Researcher: A tyrosine stands out at this site, on a target helix flanked by loops. The target is an ester cyclase from the Terrabacteria group: MSEDEATNKATERRFVEEIWNKGNFAVAKELVTPEYLDHDAMTSGVGPDGVRQEVSVFRNAFPDLRFAIDDMVAEGDKVVTRLTASGTHEGDLPGIPATGKRVTISGIVISRYKSGKAAEAWFKFDFLGLYRQLGAIPARRGAPDDQTR

The starting binder is a 74-residue minibinder: SEEEKIFKEHPEAYEEFKELMKEIADDFGDEVDDDLIKAAFLEFAEKYKDKKLSSIRMVDFLAKYFAKREKERQ

Computed backbone of the complex, before any changes:
């Protein structure tokens, strides 16, 4: 692993811990470029302000939101992180009033780095599973809930 | 046509949307055909005009779409 790859992994770890897990937006400009673009974000902002916009949506909906880093690898200018996200649905998730339900989903993020800062990202999380756990999509016959025997 | 252009510009998004729509329709005990799926995708693409047609947006849209259909059937 190169020095750049090690630095990028450390920065990505800070991004998860300080921004997502703690809501410490003051450090966002240290972690992402001014033009940072999360291609899969719900919101449309860019850079540090875009990060604040997107993270705030989820932290408002899930005040106890926590991401656990399950695995992290880097190659070249990219960091790939496997994550487990959990929280309790205590606020509005745009269009879905609080349900009080606890949720857990997993996903993967790919972040591209430029000069030691995250420049863009792509993610895939189990959002269908999220909406099923919230009750916004009902259980059906033959679904995993079918395990009740 | 303008509709055909949207499908040609977003082939991978349309295929993902179609798969999700069939699965979520089944969750709601609803049924969909190709015409309904195409109409729903056009509505979705218009709602998120100039934005990435991402999986989270698809799931959110479709959950609300079928919840509305279910309510209107009652």

Modeller: That is the target's Tyr131, which meets the binder's helix 4, while binder helix 2 lies against target Leu128, Arg132 and Ile137. All structures and outcomes here are computed predictions, not measurements.

Researcher: What's the predicted binding outcome of S55N+K64F in the starting binder?

Modeller: A large reduction. Binder Ser55 originally hydrogen-bonds to target Lys124, and binder Lys64 to the backbone of target Pro94. Phenylalanine cannot make that bond, but the variant has no reliable pose, so neither mutation can be singled out. The start remains the current lead.

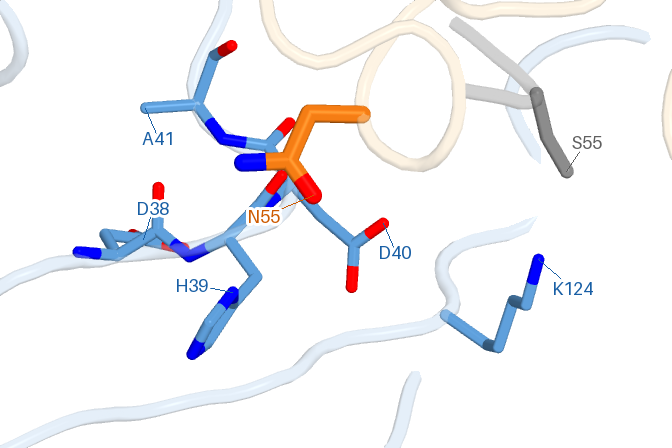
S55N laid onto the earlier pose near target Asp40 and Lys124, with the old side chain gray, the new one orange and target residues blue. These views use one predicted model apiece and draw its polar contacts as dashes; the text counts only contacts that most of the models share.

Researcher: Is predicted binding lower or higher after E23D+V59F?

Modeller: Much lower. Binder Glu23 touches target Leu128 and forms a salt bridge with Arg132, whereas the shorter aspartate holds no lasting contact. Binder Phe59 meets the same target residues as valine: Phe127, Leu128 and Tyr131. Contacts elsewhere on helix 2 disappear, so the ring may be pushing the binder away.

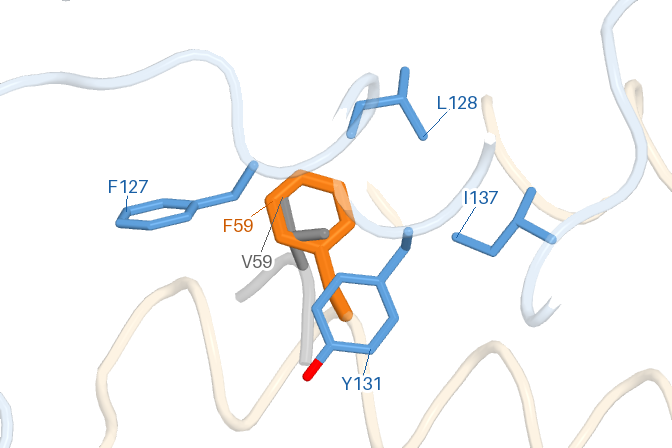
V59F beside target Phe127, Leu128 and Tyr131.

Researcher: Tell me whether the K52E+D60L variant is expected to gain or lose affinity.

Modeller: It loses heavily, with no dependable pose predicted. Binder Lys52 starts against target His39, and binder Asp60 hydrogen-bonds to target Tyr131. Leucine cannot keep that bond, and glutamate puts negative charge near target Asp40. Either could matter.

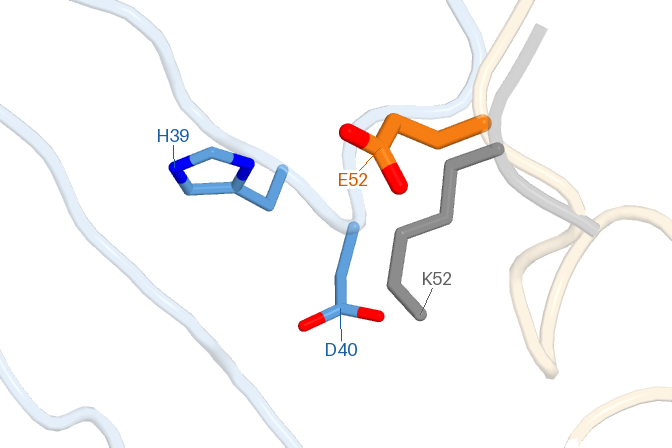
K52E near target His39 and Asp40.

Researcher: Would the binder be expected to bind better or worse after D27H+V59K?

Modeller: Far worse, and the model settles on no pose. Histidine gives up the negative charge that pairs binder Asp27 with target Arg132. Lysine brings a charge to where binder Val59 rests on target Phe127, Leu128 and Tyr131. Burying it could be costly, though the pair leaves the cause open.

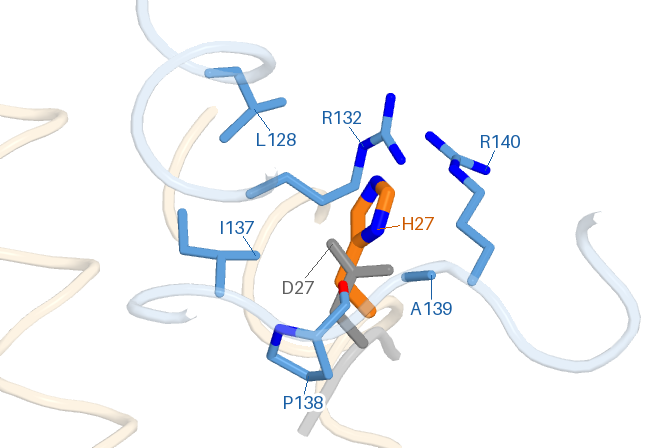
D27H near target Arg132, Ile137 and Pro138.

Researcher: What's the predicted outcome of D27S?

Modeller: An improvement, and this becomes the current lead. Binder Asp27 has a salt bridge to target Arg132 and touches Ile137; serine hydrogen-bonds to that arginine and rests against target Pro138. A small neutral group may suit this partly hydrophobic edge better, while binder Glu23 still supplies a countercharge.

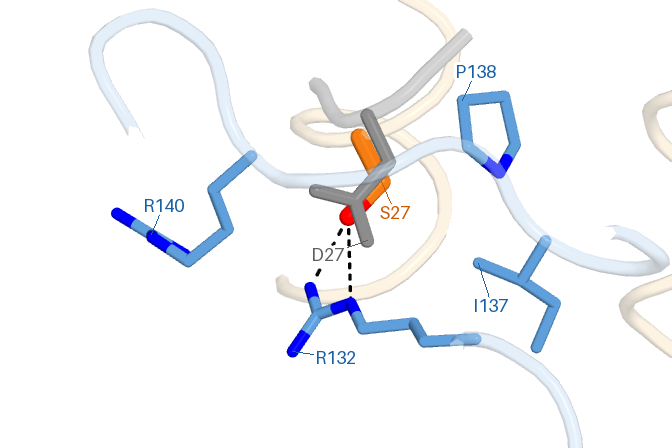
D27S beside target Arg132, Ile137 and Pro138.

Researcher: With Ser27 carried forward, is predicted binding lower or higher after G29N+S54T?

Modeller: Neither; essentially the same, so the current lead stays. Binder position 29 has no stable target contact either way. Binder Thr54 still touches target Asp40 but lacks serine's hydrogen bond to the backbone of Ala41, which suggests that bond is dispensable.

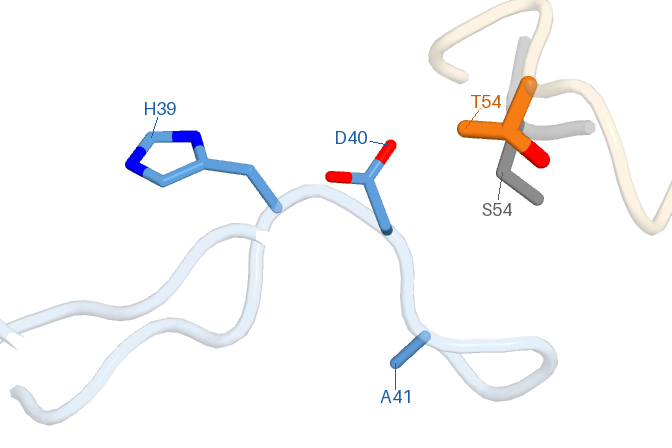
S54T beside target Asp40 and Ala41.

Researcher: Does the model have E23D+I56A gaining or losing affinity?

Modeller: Neither; predicted affinity is about level, and the pair is not kept. Binder Asp23 retains the salt bridges to target Arg132 and Arg140 but leaves Leu128. Binder Ala56 reaches only target Phe127, where isoleucine also reaches Met42 and Phe58. A new salt bridge from binder Lys52 to target Asp40 may compensate. E23D is tolerated here, which casts more suspicion on V59F earlier.

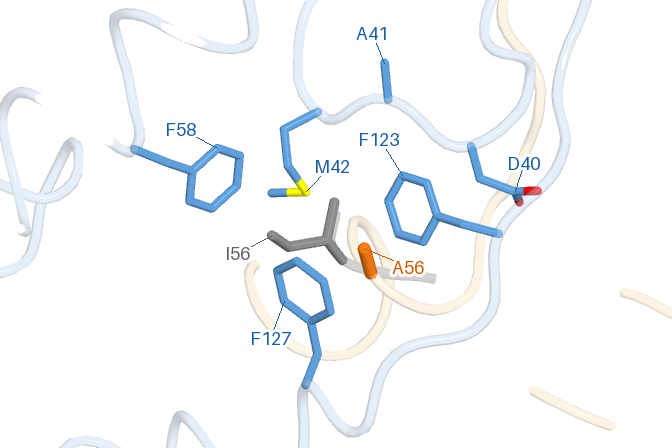
I56A near target Met42, Phe58 and Phe127.

Researcher: Should the binder bind better or worse after S27L+I56V?

Modeller: Worse, by the prediction. Binder Leu27 lies against target Arg132 and Ile137 without serine's hydrogen bond, and binder Glu23 loses its bridge to that arginine. Binder Val56 keeps target Met42 and Phe127 but not Phe58. Since even alanine is tolerated at 56, depriving the arginine of polar partners seems the likelier cause.

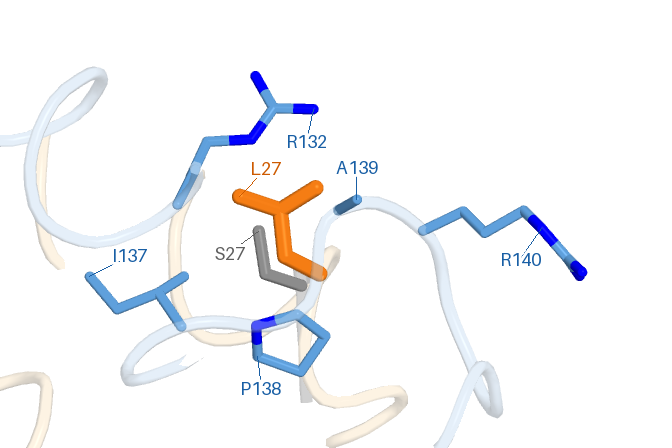
S27L beside target Arg132 and Ile137.

Researcher: What does the prediction give for K52P?

Modeller: No meaningful shift, so it is not adopted. In the current lead, binder Lys52 hydrogen-bonds to the backbone of target Asp38 and touches His39; proline only grazes the histidine. Binder Glu16 also loses its salt bridge to target Lys124. Neither polar link appears essential.

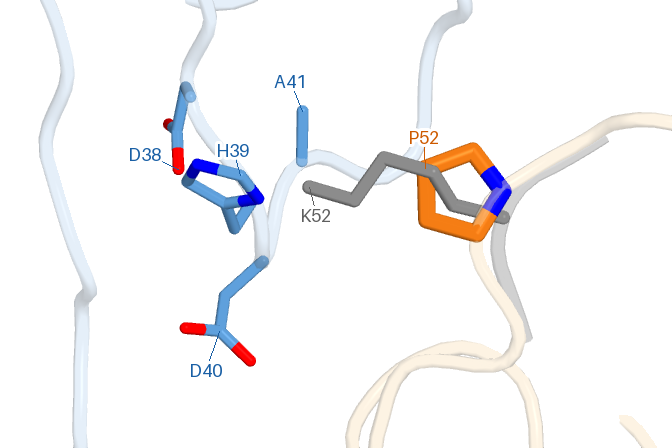
K52P near target Asp38 and His39.

Researcher: Is modelled binding lower or higher after V59L+A63W?

Modeller: Far lower. Binder Leu59 adds target Leu128 to valine's contacts with Phe127 and Tyr131. Binder Trp63 spreads beyond alanine's partners, target Tyr131 and Ile137, onto Gly95, Ile96 and Ala136. Yet binder Asp60 loses Tyr131 entirely. The combined bulk probably keeps helix 4 from seating closely.

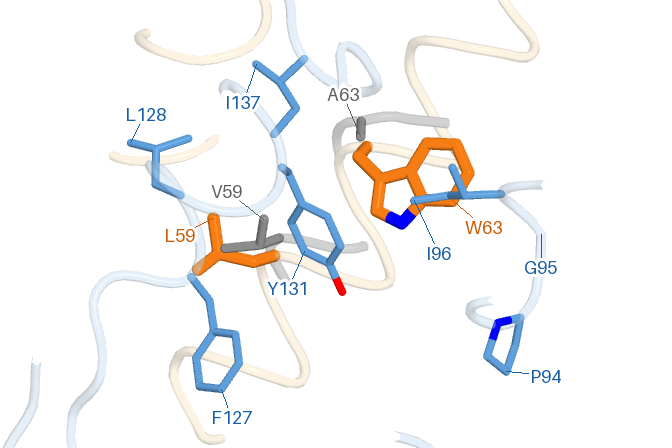
A63W and V59L around target Ile96, Phe127, Tyr131 and Ile137.

Researcher: Tell me whether I56M+D60I gains or loses predicted affinity.

Modeller: It loses affinity. Binder Met56 keeps isoleucine's contacts and extends to target Leu93 and Tyr131. Binder Ile60 touches target Pro94 and Tyr131 but cannot make aspartate's hydrogen bond, and binder Ala63 slips off the tyrosine. As with D60L, a hydrophobic residue at 60 accompanies a loss, hinting that the tyrosine's hydroxyl needs a polar partner.

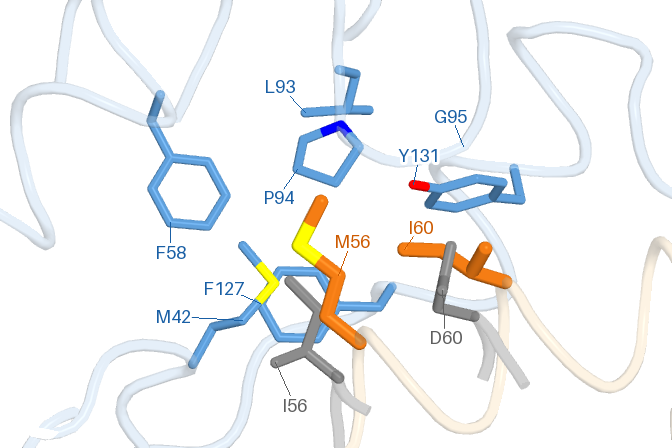
I56M and D60I among target Met42, Leu93, Pro94 and Tyr131.

Researcher: Would predicted binding be better or worse after V59I+K64E?

Modeller: Worse. Binder Ile59 adds target Leu128 to valine's contacts, but binder Ala63 again parts from target Tyr131. Binder Glu64 abandons lysine's contacts with target Pro94 and Gly95, and a carboxylate cannot donate a hydrogen bond to a backbone carbonyl. Crowding at 59 or the charge reversal could each contribute.

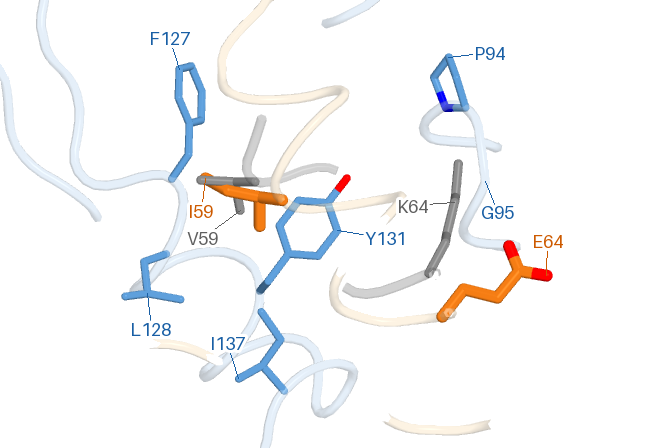
V59I and K64E near target Pro94, Gly95, Leu128 and Tyr131.

Researcher: What's the computed outcome of E23F+D26N?

Modeller: A reduction. Binder Phe23 lies on target Leu128 and Arg132, giving up glutamate's salt bridges to Arg132 and Arg140. Binder Asn26 just brushes target Arg141, where aspartate has no lasting contact. Binder Ala63 also loses target Tyr131. The ring's bulk, or removing both acids beside these arginines, might be responsible.

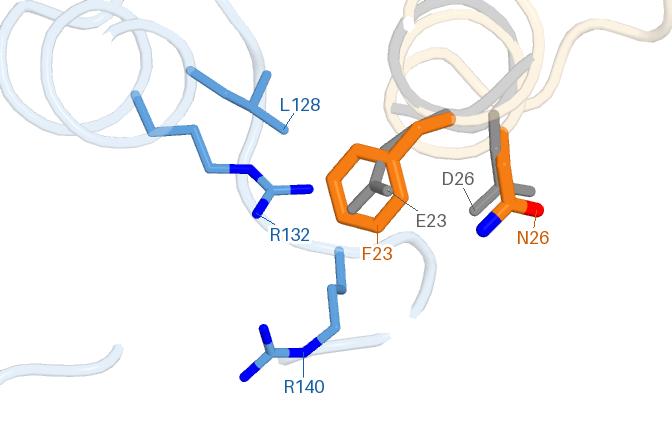
E23F and D26N near target Leu128, Arg132 and Arg140.

Researcher: Is predicted binding lower or higher after R57N+D60N?

Modeller: Higher, making this the current lead. Binder Asn57 holds target Met42 as arginine does, through side-by-side contact and a hydrogen bond to its backbone. Binder Asn60 keeps aspartate's bond to target Tyr131, touches Met42 and adds a bond to the backbone of Pro94, plausibly because an amide donates as well as accepts. Binder Ile56 trades target Phe58 for Tyr131, and binder Lys64 gains target Ile96. The gain belongs to the pair, since neither is tried alone.

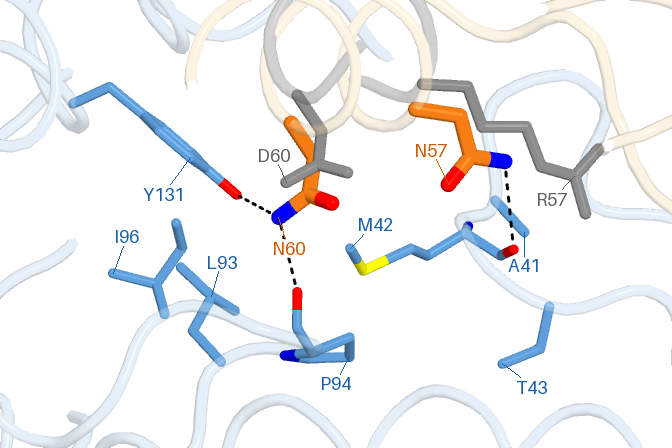
D60N and R57N beside target Met42, Pro94 and Tyr131.

Researcher: With both asparagines and Ser27 in place, is D50S expected to gain or lose affinity?

Modeller: Neither; predicted affinity hardly moves, and it is not kept. Binder Asp50 only skims target Ser44, and serine makes no persistent contact. Binder Lys52 shifts its hydrogen bond from the backbone of target Thr43 to that of Asp38, suggesting an adaptable edge to the interface.

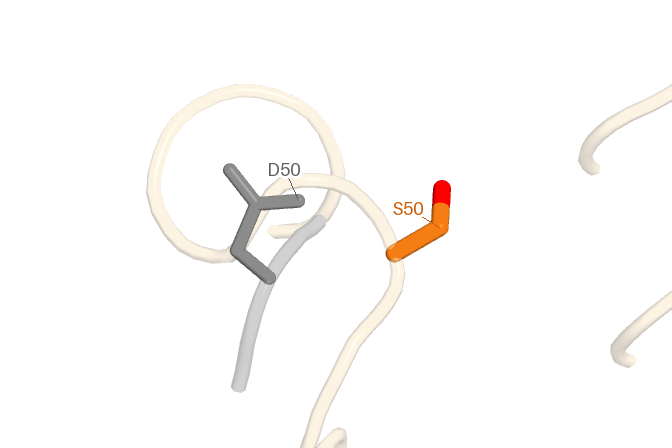
D50S, with the old binder laid onto the new pose and no target residue close enough to draw.

Researcher: Would the model have it binding better or worse after E23A+K64Q?

Modeller: Neither, it should be similar, and the current lead stands. Binder Ala23 scarcely reaches target Leu128 and Arg132, so the salt bridge is gone. Binder Gln64 stays against target Gly95 and Ile96 without lysine's bond to Pro94. Both links look optional here, so the earlier losses involving these positions probably reflect more than missing bonds.

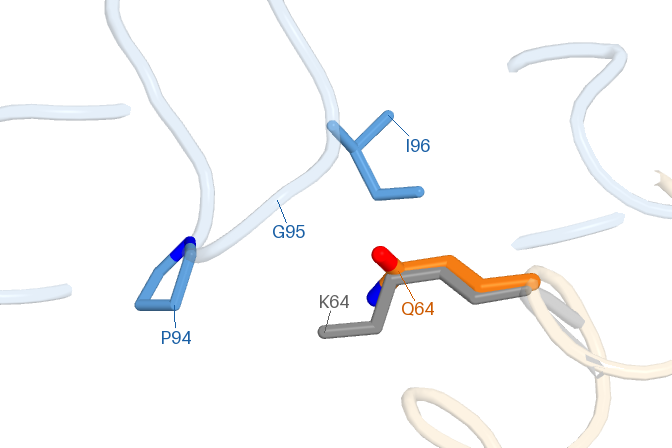
K64Q beside target Pro94, Gly95 and Ile96.

Researcher: What's the predicted binding outcome of K52D?

Modeller: No real change, so lysine stays. Binder Lys52 touches target Asp38, His39 and Ala41 and bonds to the backbone of Thr43; aspartate touches only target Ser44. With proline and an acid both tolerated here, D60L looks the likelier source of the earlier K52E+D60L loss.

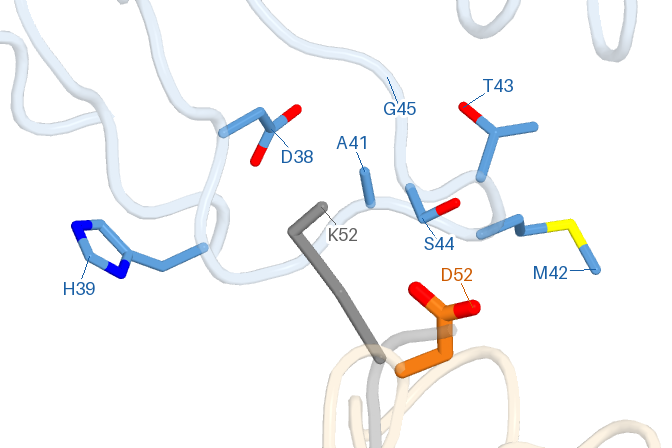
K52D near target His39, Thr43 and Ser44.

Researcher: Is predicted binding lower or higher after A63L?

Modeller: Much lower. Binder Leu63 meets target Tyr131 and Ile137, just as alanine does. However, binder Ile24 and Phe28 lose target Ile137, and binder Ser27 loses target Pro138. Regained contacts with target Lys124 and Phe58 do not make up for it. Leucine probably wedges helix 2 away from the target's loop.

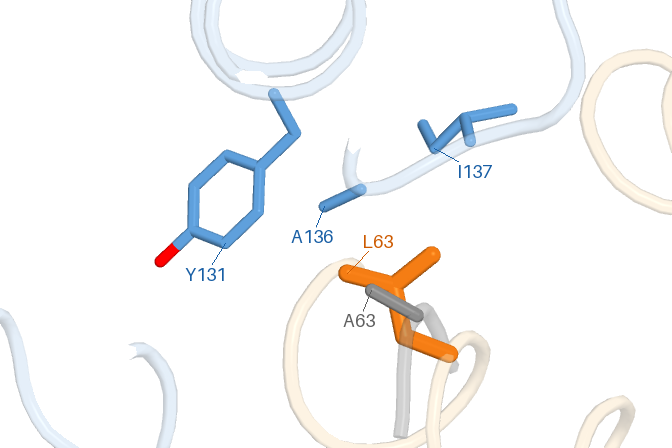
A63L beside target Tyr131, Ala136 and Ile137.

Researcher: Which design comes out best overall?

Modeller: The one carrying D27S+R57N+D60N, predicted to bind far better than the start, with a confidently modelled interface: SEEEKIFKEHPEAYEEFKELMKEIADSFGDEVDDDLIKAAFLEFAEKYKDKKLSSINMVNFLAKYFAKREKERQ

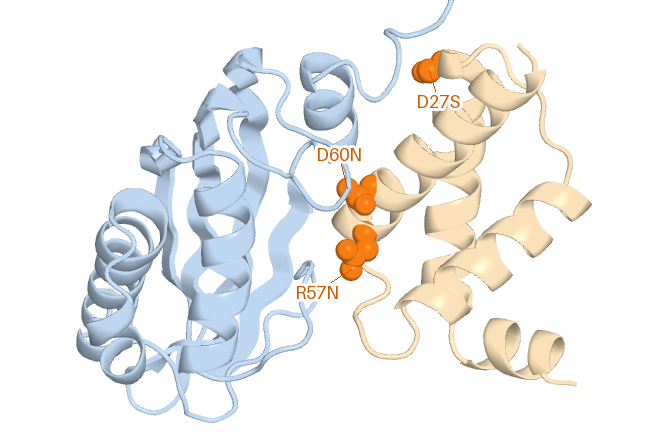
The final complex, with the target pale blue, the binder pale orange and side chains that differ from the start as orange spheres.

Researcher: What does this target want from a binder?

Modeller: The predictions favor a close fit of helix 4 around target Tyr131. Binder position 63 suits alanine, the clearest size limit. Position 59 seems to suit valine, though its larger replacements all come paired with other mutations. At 60, the favored residue is asparagine, linking target Tyr131 and Pro94, together with binder Asn57 against target Met42. Binder Ile56 covers target Met42 and Phe127, but appears able to shrink.

On helix 2, the predictions favor small, polar Ser27 facing target Arg132, with hydrophobic binder Ile24 and Phe28 on target Ile137. Binder positions 50, 52 and 54 tolerate change, and 23 and 64 accept alanine and glutamine together. The things to avoid are extra bulk at 59 or 63 and, less certainly, hydrophobic residues at 27 or 60, a ring at 23, or a ring or acid at 64. Touching more of the target does not by itself improve predicted binding.